# Reading a minibinder's interface with a monooxygenase

The starting design is a 93-residue helical minibinder that lays its first two helices against a mostly helical patch of its target, a monooxygenase.

Starting binder: GLRTPEELERDLRRALRALKGLRDLARFDGLSAEELAYIVENMRPHLGEHAFEIAKLVYDEVGDIAAVSDEELERIAERAAERVAEEERRRQQ

Target: MYGLTVRWSLADAPADVEEQLRNYVHDTSLARFTGMPGLRFKTWRMRPGEWFEGTYVFATARARDDFAADFAAKAADSPGSRIIGAPPAHQETFEVVAVAEGGEGFSAGPGPALAPSDDHEH

Predicted complex (target, then binder):
């Protein structure tokens, strides 16, 4: 599988940046990437006061490379960059050697049972 | 049961934040009308049914989410929340 990571520094970000990023992810960005063709999954992760990161796992190299090139070309205008007040500090592609699904399974956020319409069949 | 004024305000604020984020995404990614509609439907499990109900009504009224101003979006959202509250009262009667 084909990985991409995009990381921002939070060192000079606004004081409420962590709350704004959580709201953006929960309210909007989750919906944006849910069911996206070519994407296996995305995680958003953060160390408050230090960095915010989007990590993508794509099914194909073409899907990853097309997304990465398009994002890099306009990264400073992304909603994440506007909230943080800076463009990404780092963008990197990598190999995903393996993914294991643990005993709790994978679920995209809180909600009712999705068994008939579950889009995370692994 | 009926939503309290505080619950309705919370759902309104969440719906409004989601739509402002969608507007920013639409401007950034140049998303088609079909892509935007798909993303809106994907908001349901993440926003919850109550905030989603408001967000869907606003989205359907707005026309072009990428072009809408903050003031207009807020006005439409407030009106949508009032309609939802009125409809809930009617269904409980």

On binder helix 1, R14 and R17 form salt bridges with target D27, while A18 and L25 rest against the same target helix. Binder F28 sits among target F71, K74, D77, S78 and P79. Nearby, binder D24 pairs with target R82, and binder D29 with target R32 and K74. Binder L31, in the connecting loop, leans on target R32, and helix 2 gathers I39, N42, M43 and H46 around target A31.

None of these binders has been made or tested; their structures and binding effects are all computed. Each round makes substitutions in the parent sequence, the best binder so far, and is judged against it.

## Round 1: R17K and D29S

Q: What do R17K and D29S do to the binder's affinity for the target?

A: They are predicted to lower it sharply. In the parent sequence, R17 pairs with target D27, and D29 with target R32 and K74. Lysine keeps the charge but lacks arginine's broad hydrogen-bonding tip, and serine is uncharged. Both sites may suffer, but the variant cannot be placed reliably on the target, so its contacts are unknown.

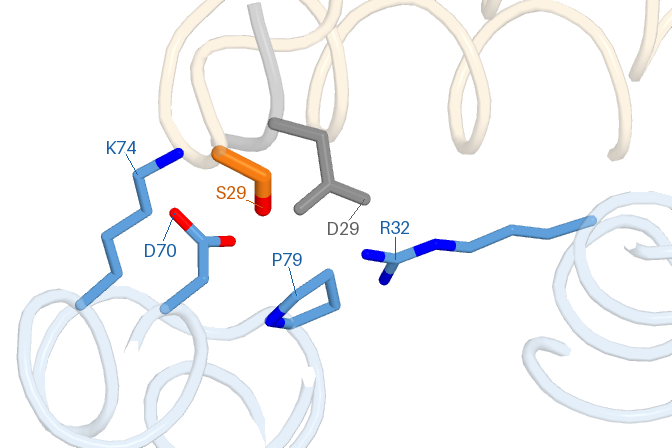
D29S, with the old side chain in gray, the new one in orange, and target R32, D70, K74 and P79 in blue. Only one of the repeated predictions is pictured each time, with dashes for its possible hydrogen bonds; a bond that most other predictions lack is treated as absent in the text.

## Round 2: R17K and I39T

Q: Is R17K with I39T favourable or unfavourable for binding?

A: Strongly unfavourable, by prediction, again without a dependable bound structure. Binder I39 lies against target A31 and R32, where a smaller, polar threonine would offer less hydrophobic surface. R17K appears in both rounds so far, but never alone, so its share is uncertain.

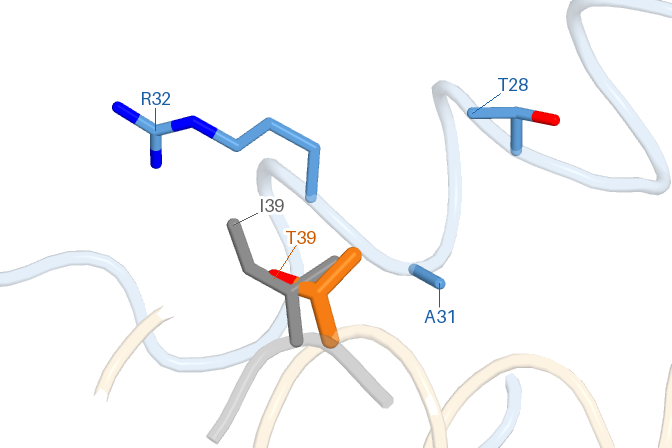
I39T beside target T28, A31 and R32.

## Round 3: F28K and L31R

Q: How do F28K and L31R alter the interaction with the target?

A: The modelled interaction is greatly diminished, and no trustworthy complex emerges. The binder gives up the ring that fits between target K74 and P79, and the leucine against target R32. Their replacements bring positive charge toward positive residues, so repulsion may compound the lost packing.

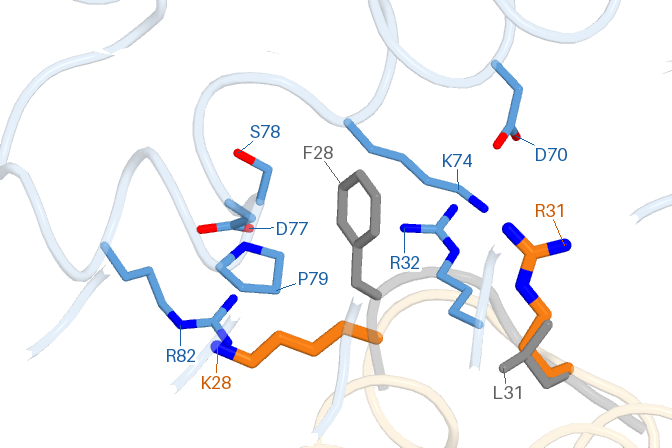
F28K and L31R with target R32, K74, P79 and their neighbours.

## Round 4: D24E and H46W

Q: Better, worse or tie: which describes the variant with D24E and H46W?

A: Better, as computed, and it becomes the parent sequence. Binder E24 keeps the salt bridge to target R82, though not the packing against P79. Like histidine, W46 touches target L30 and A31 and hydrogen-bonds to T34, but its larger ring also reaches target A108 and G109. Binder R17 adds packing against target D27. The tryptophan's reach is a plausible explanation, though neither substitution is isolated.

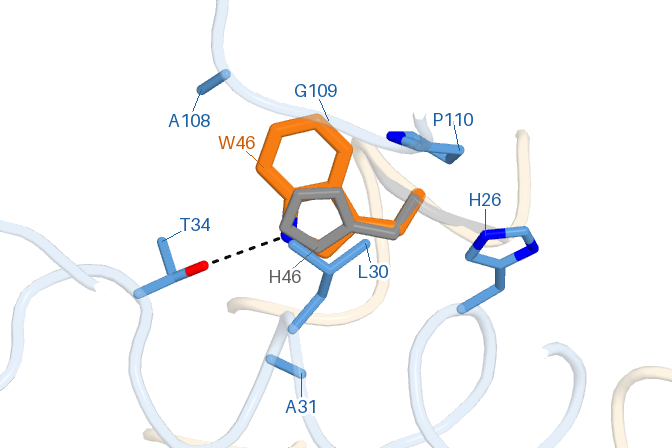
H46W among target H26, L30, A31, T34, A108, G109 and P110.

## Round 5: A18L

Q: Does the A18L variant retain less affinity than the parent sequence?

A: Yes, it is predicted to retain far less. Binder A18 sits against target D27 and makes a backbone hydrogen bond to target T28. Where helices approach so closely, there may be room for little more than a methyl group. Crowding remains an inference, since the leucine variant has no reliable placement.

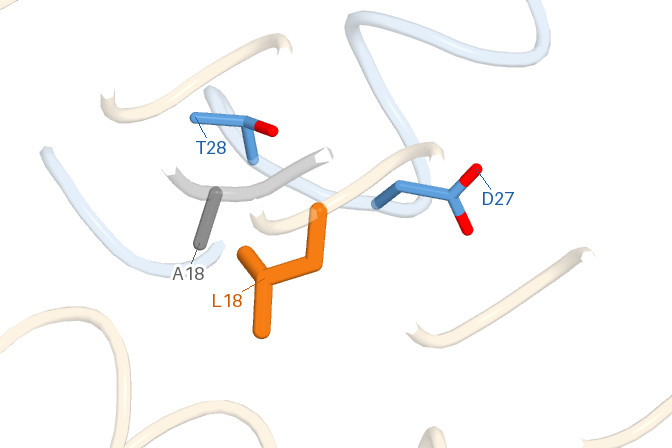
A18L opposite target D27 and T28.

## Round 6: E24S and I39Q

Q: What happens to affinity with E24S and I39Q?

A: Predicted affinity falls steeply. Binder S24 touches target P79 but loses the salt bridge to R82. Binder Q39 still meets target A31 and R32, adding a hydrogen bond to the backbone of T28, while binder L31 slips off target R32. New hydrogen bonds may not repay losing a charge pair and stripping water from an amide.

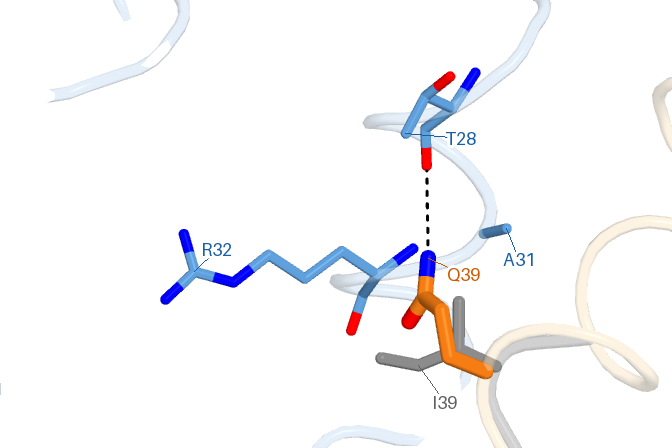
I39Q beside target T28, A31 and R32.

## Round 7: D29Q and L47R

Q: Are D29Q and L47R favourable or unfavourable for binding?

A: Very unfavourable in the prediction. Binder Q29 hydrogen-bonds to target R32 and D70 in place of the salt bridges to R32 and K74. Binder R47 pairs with target D27, which leucine only grazed, but binder R14 loses its own bridge there. The new arginine may simply displace an existing partner.

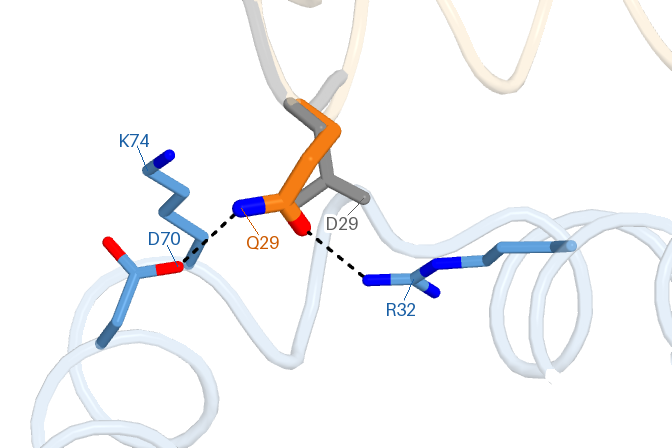
D29Q with target R32, D70 and K74.

## Round 8: G21S and L31A

Q: Is the variant with G21S and L31A better, worse or a tie?

A: Worse, as modelled. Binder S21 presses against target T28, which glycine hardly reached, while the shortened residue 31 lets go of target R32. Although contacts appear elsewhere, binder F28 loses its packing with target F71 and its backbone hydrogen bond to K74, suggesting a less suitable seating of helix 1.

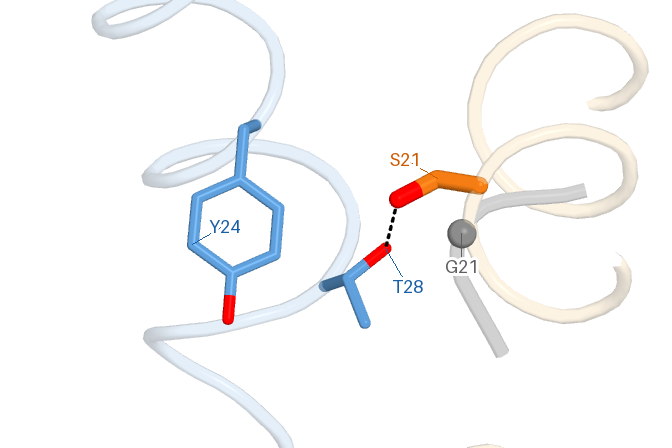
G21S near target Y24 and T28.

## Round 9: A18M

Q: Does A18M leave the binder with less affinity than the parent sequence?

A: Yes, far less is expected. Binder M18 preserves alanine's contacts with target D27 and T28, but binder R17 and L25 lose packing against target D27 and Y24, respectively. With both leucine and flexible methionine faring badly, limited space is the likely explanation.

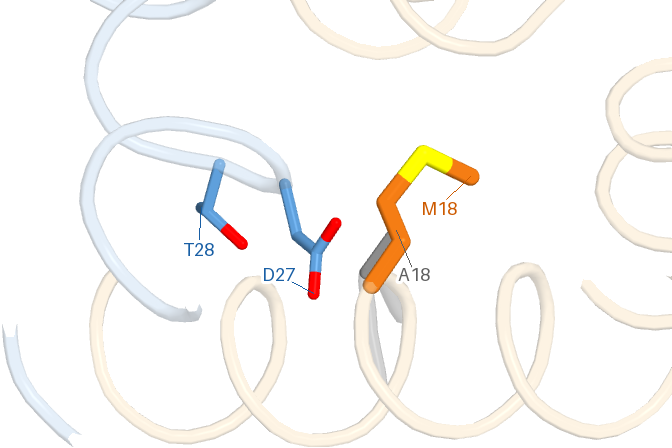
A18M opposite target D27 and T28.

## Round 10: R14M and Y38H

Q: How does affinity respond to R14M and Y38H?

A: Computed affinity drops. Binder M14 cannot form arginine's salt bridge with target D27 and only brushes H26. Binder H38 loses tyrosine's hydrogen bond to the backbone of target G35, and binder W46 loses its contacts with target A31 and T34. Any of these could contribute.

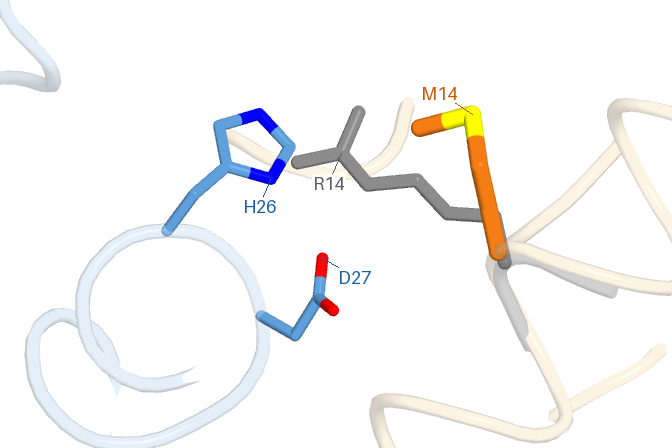
R14M near target H26 and D27.

## Round 11: L22F and D29S

Q: How do L22F and D29S change the interaction between binder and target?

A: It is predicted to be much diminished. Binder residue 22 only skims target T28, whether leucine or phenylalanine. Binder S29 trades salt bridges with target R32 and K74 for a backbone hydrogen bond to K74, while binder F28 loses its own. The missing negative charge is the likelier cause, though L22F could disturb the binder's fold.

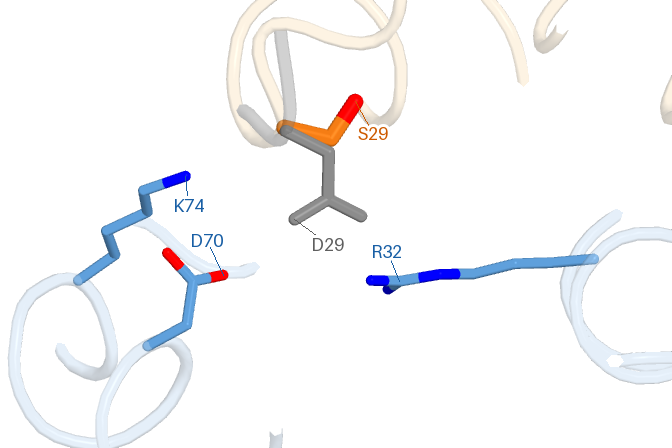
D29S with target R32, D70 and K74.

## Round 12: E24I and L47F

Q: Which tag fits E24I with L47F: better, worse or tie?

A: Worse, by prediction. Binder I24 exchanges the salt bridge with target R82 for packing against P79, and binder F47 lies more fully against target D27 than leucine did. Extra contact need not help: a nonpolar ring is probably a poor neighbour for a carboxylate.

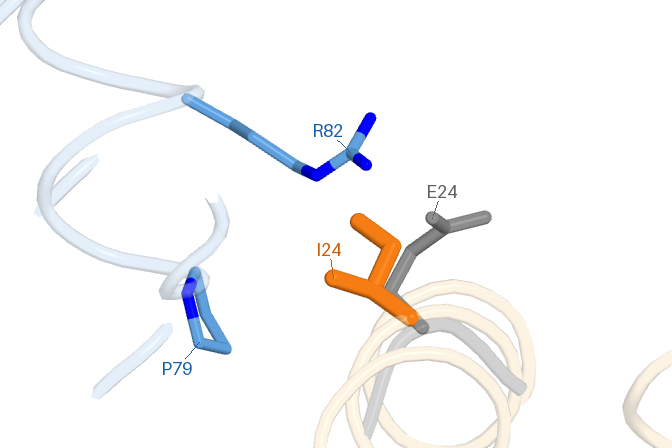
E24I beside target P79 and R82.

## Round 13: L31Q and I39L

Q: Does the variant with L31Q and I39L retain less affinity than the parent sequence?

A: Yes, its modelled affinity is lower. Binder L39 keeps isoleucine's contacts with target A31 and R32, but binder Q31 no longer rests on R32, and binder F28 loses its backbone hydrogen bond to target K74. This echoes L31A and suggests that leucine usefully covers the arginine's hydrocarbon stem, though I39L may also matter.

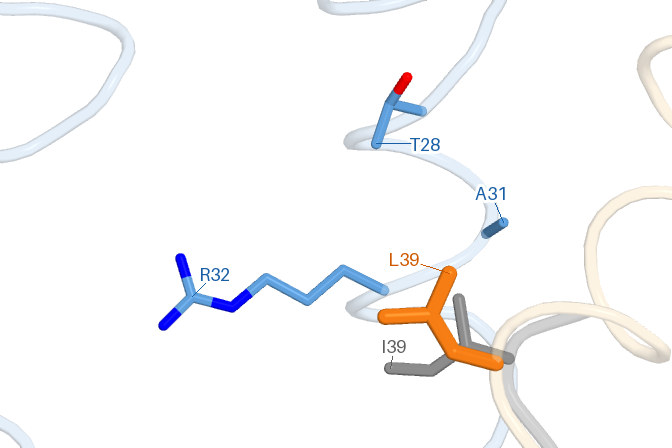
I39L beside target T28, A31 and R32.

## Round 14: L25K

Q: What does L25K do to the binder's affinity?

A: It lowers predicted affinity drastically, leaving no credible bound arrangement. Binder L25 nestles among target Y24, T28, R32 and P79. Lysine would probably bury a positive charge there, next to an arginine.

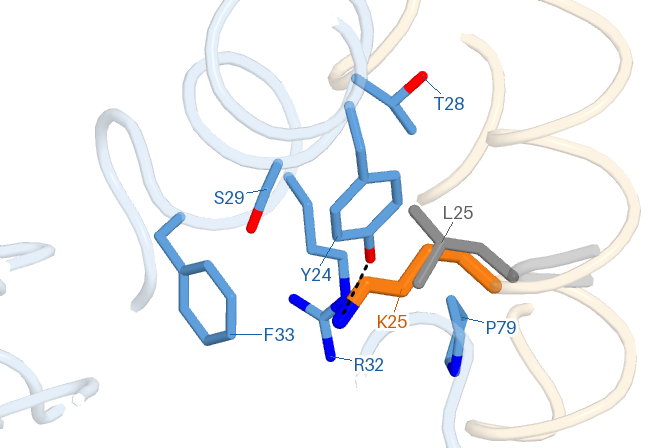
L25K among target Y24, T28, S29, R32, F33 and P79.

## Round 15: Y38Q and D60E

Q: Is Y38Q with D60E favourable or unfavourable for binding?

A: Favourable, as computed, and both join the parent sequence. Binder Q38 gives up tyrosine's hydrogen bond to the backbone of target G35, and residue 60, on helix 3, makes no lasting target contact before or after. Binder N42 gains a hydrogen bond to the backbone of target A31, while binder L25 leaves target Y24. These contacts do not clearly explain the gain.

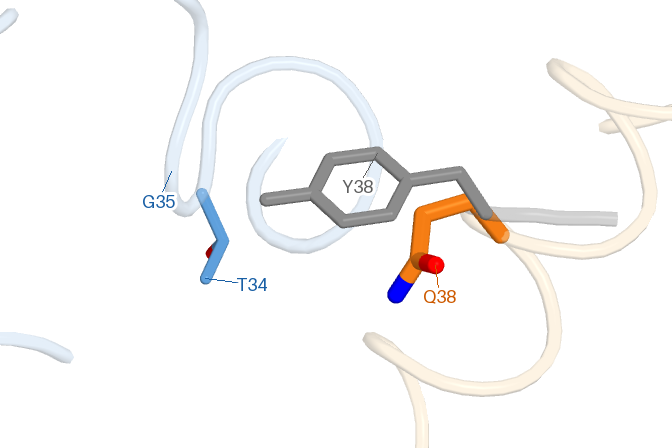
Y38Q near target T34 and G35.

## Round 16: R17Q and D29L

Q: How do R17Q and D29L alter the interaction?

A: The predicted interaction is severely diminished. Binder Q17 hydrogen-bonds to target N23 and D27 but lacks arginine's salt bridge. Binder L29 scarcely reaches target R32, D70 and K74. Removing aspartate's like-charge encounter with target D70 apparently cannot offset the charge pairs lost at both positions.

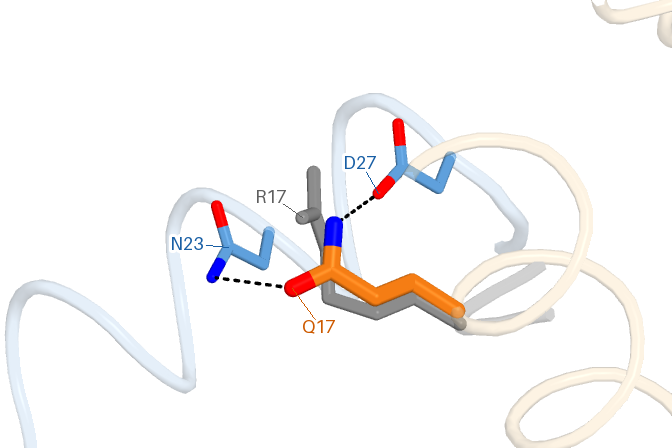
R17Q with target N23 and D27.

## Round 17: P45R

Q: Does the P45R variant come out better, worse or tied?

A: Better in the prediction, so R45 enters the parent sequence. Proline has no steady target contact, and arginine only grazes target T34 and A108, so the contacts explain little. Proline lacks the backbone hydrogen-bond donor that helices use, and replacing it may steady helix 2 beside binder W46.

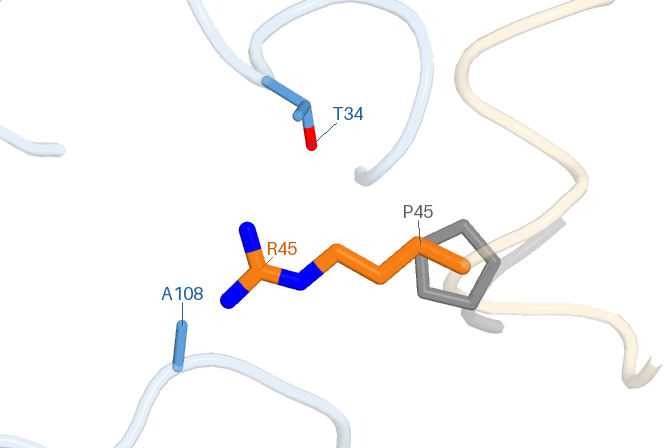
P45R near target T34 and A108.

## Round 18: R14H and R17Y

Q: With R14H and R17Y, does the binder hold less affinity than the parent sequence?

A: Yes, much less, as modelled. Binder H14 touches and hydrogen-bonds to target D27, and binder Y17 lies against target N23 and D27, but both salt bridges are gone. This part of the target appears to need positive charge as well as contact.

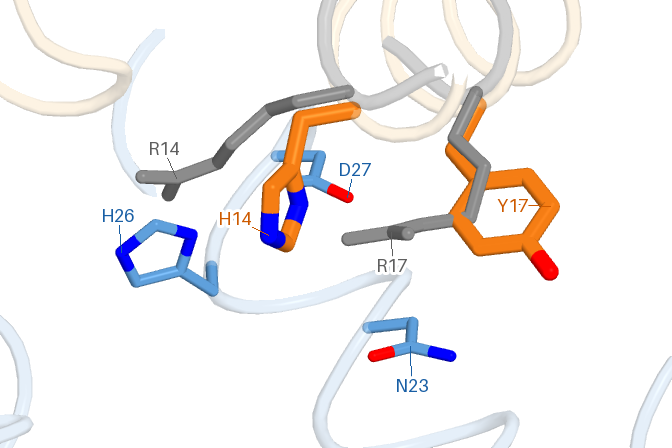
R14H and R17Y with target N23, H26 and D27.

## Round 19: G21M and M43Y

Q: What do G21M and M43Y do to affinity for the target?

A: They reduce the expected affinity greatly. Binder M21 presses on target Y24 and T28, which glycine only approached. Binder residue 43 shifts from target T28 to A31, and binder R17 loses target N23. Added bulk at either position may wedge the helices out of register.

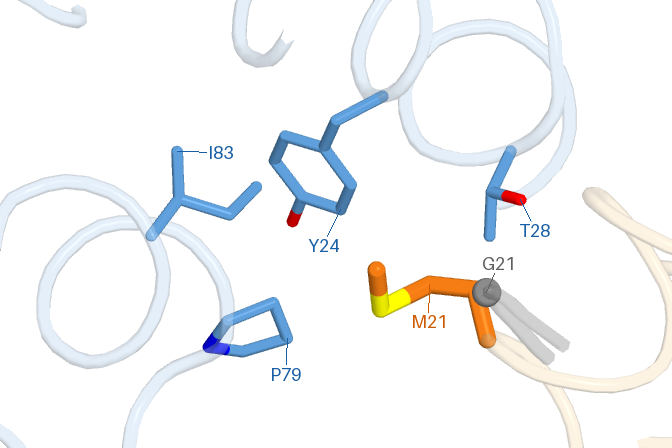
G21M among target Y24, T28, P79 and I83.

## What this target wants from a binder

The best design is the parent sequence from round 17, carrying D24E, Y38Q, P45R, H46W and D60E. It is predicted to bind far better than the start, with a confidently modelled interface.

Final binder: GLRTPEELERDLRRALRALKGLRELARFDGLSAEELAQIVENMRRWLGEHAFEIAKLVYEEVGDIAAVSDEELERIAERAAERVAEEERRRQQ

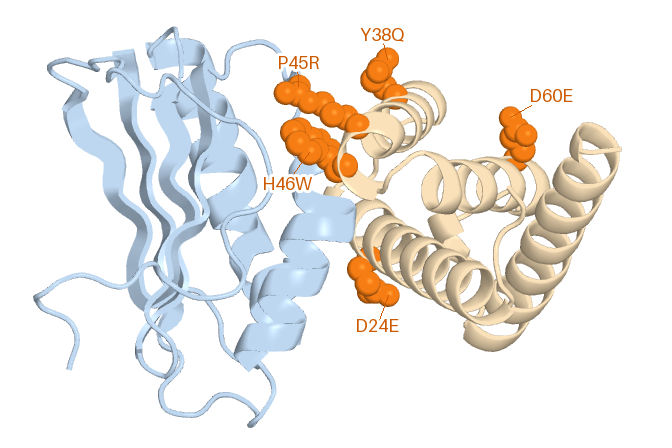
The final complex, with the target in pale blue, the binder in pale orange, and side chains that differ from the start as orange spheres.

The predictions favour matched charges on helix 1: arginines at binder positions 14 and 17 facing target D27, and aspartate at 29 facing target R32 and K74. Variants without an acid at binder position 24 also fare worse, although its salt bridge to target R82 is absent from the final model. All of this evidence comes from paired substitutions.

For packing, they favour nonpolar side chains at binder L25, L31 and I39 around target R32, the ring of binder F28 beside target F71 and P79, and binder M43 against target T28. Further along helix 2, N42 hydrogen-bonds to the target's backbone, and W46 reaches the target loop from A108 to P110. Arginine is preferred to proline at binder position 45, despite little direct contact.

The clearest things to avoid, each shown by a lone substitution, are bulk at binder position 18 and lysine at 25. More tentatively, the predictions favour keeping glycine at 21 and leucine at 47, and preserving salt bridges even when a replacement offers extra hydrogen bonds or packing.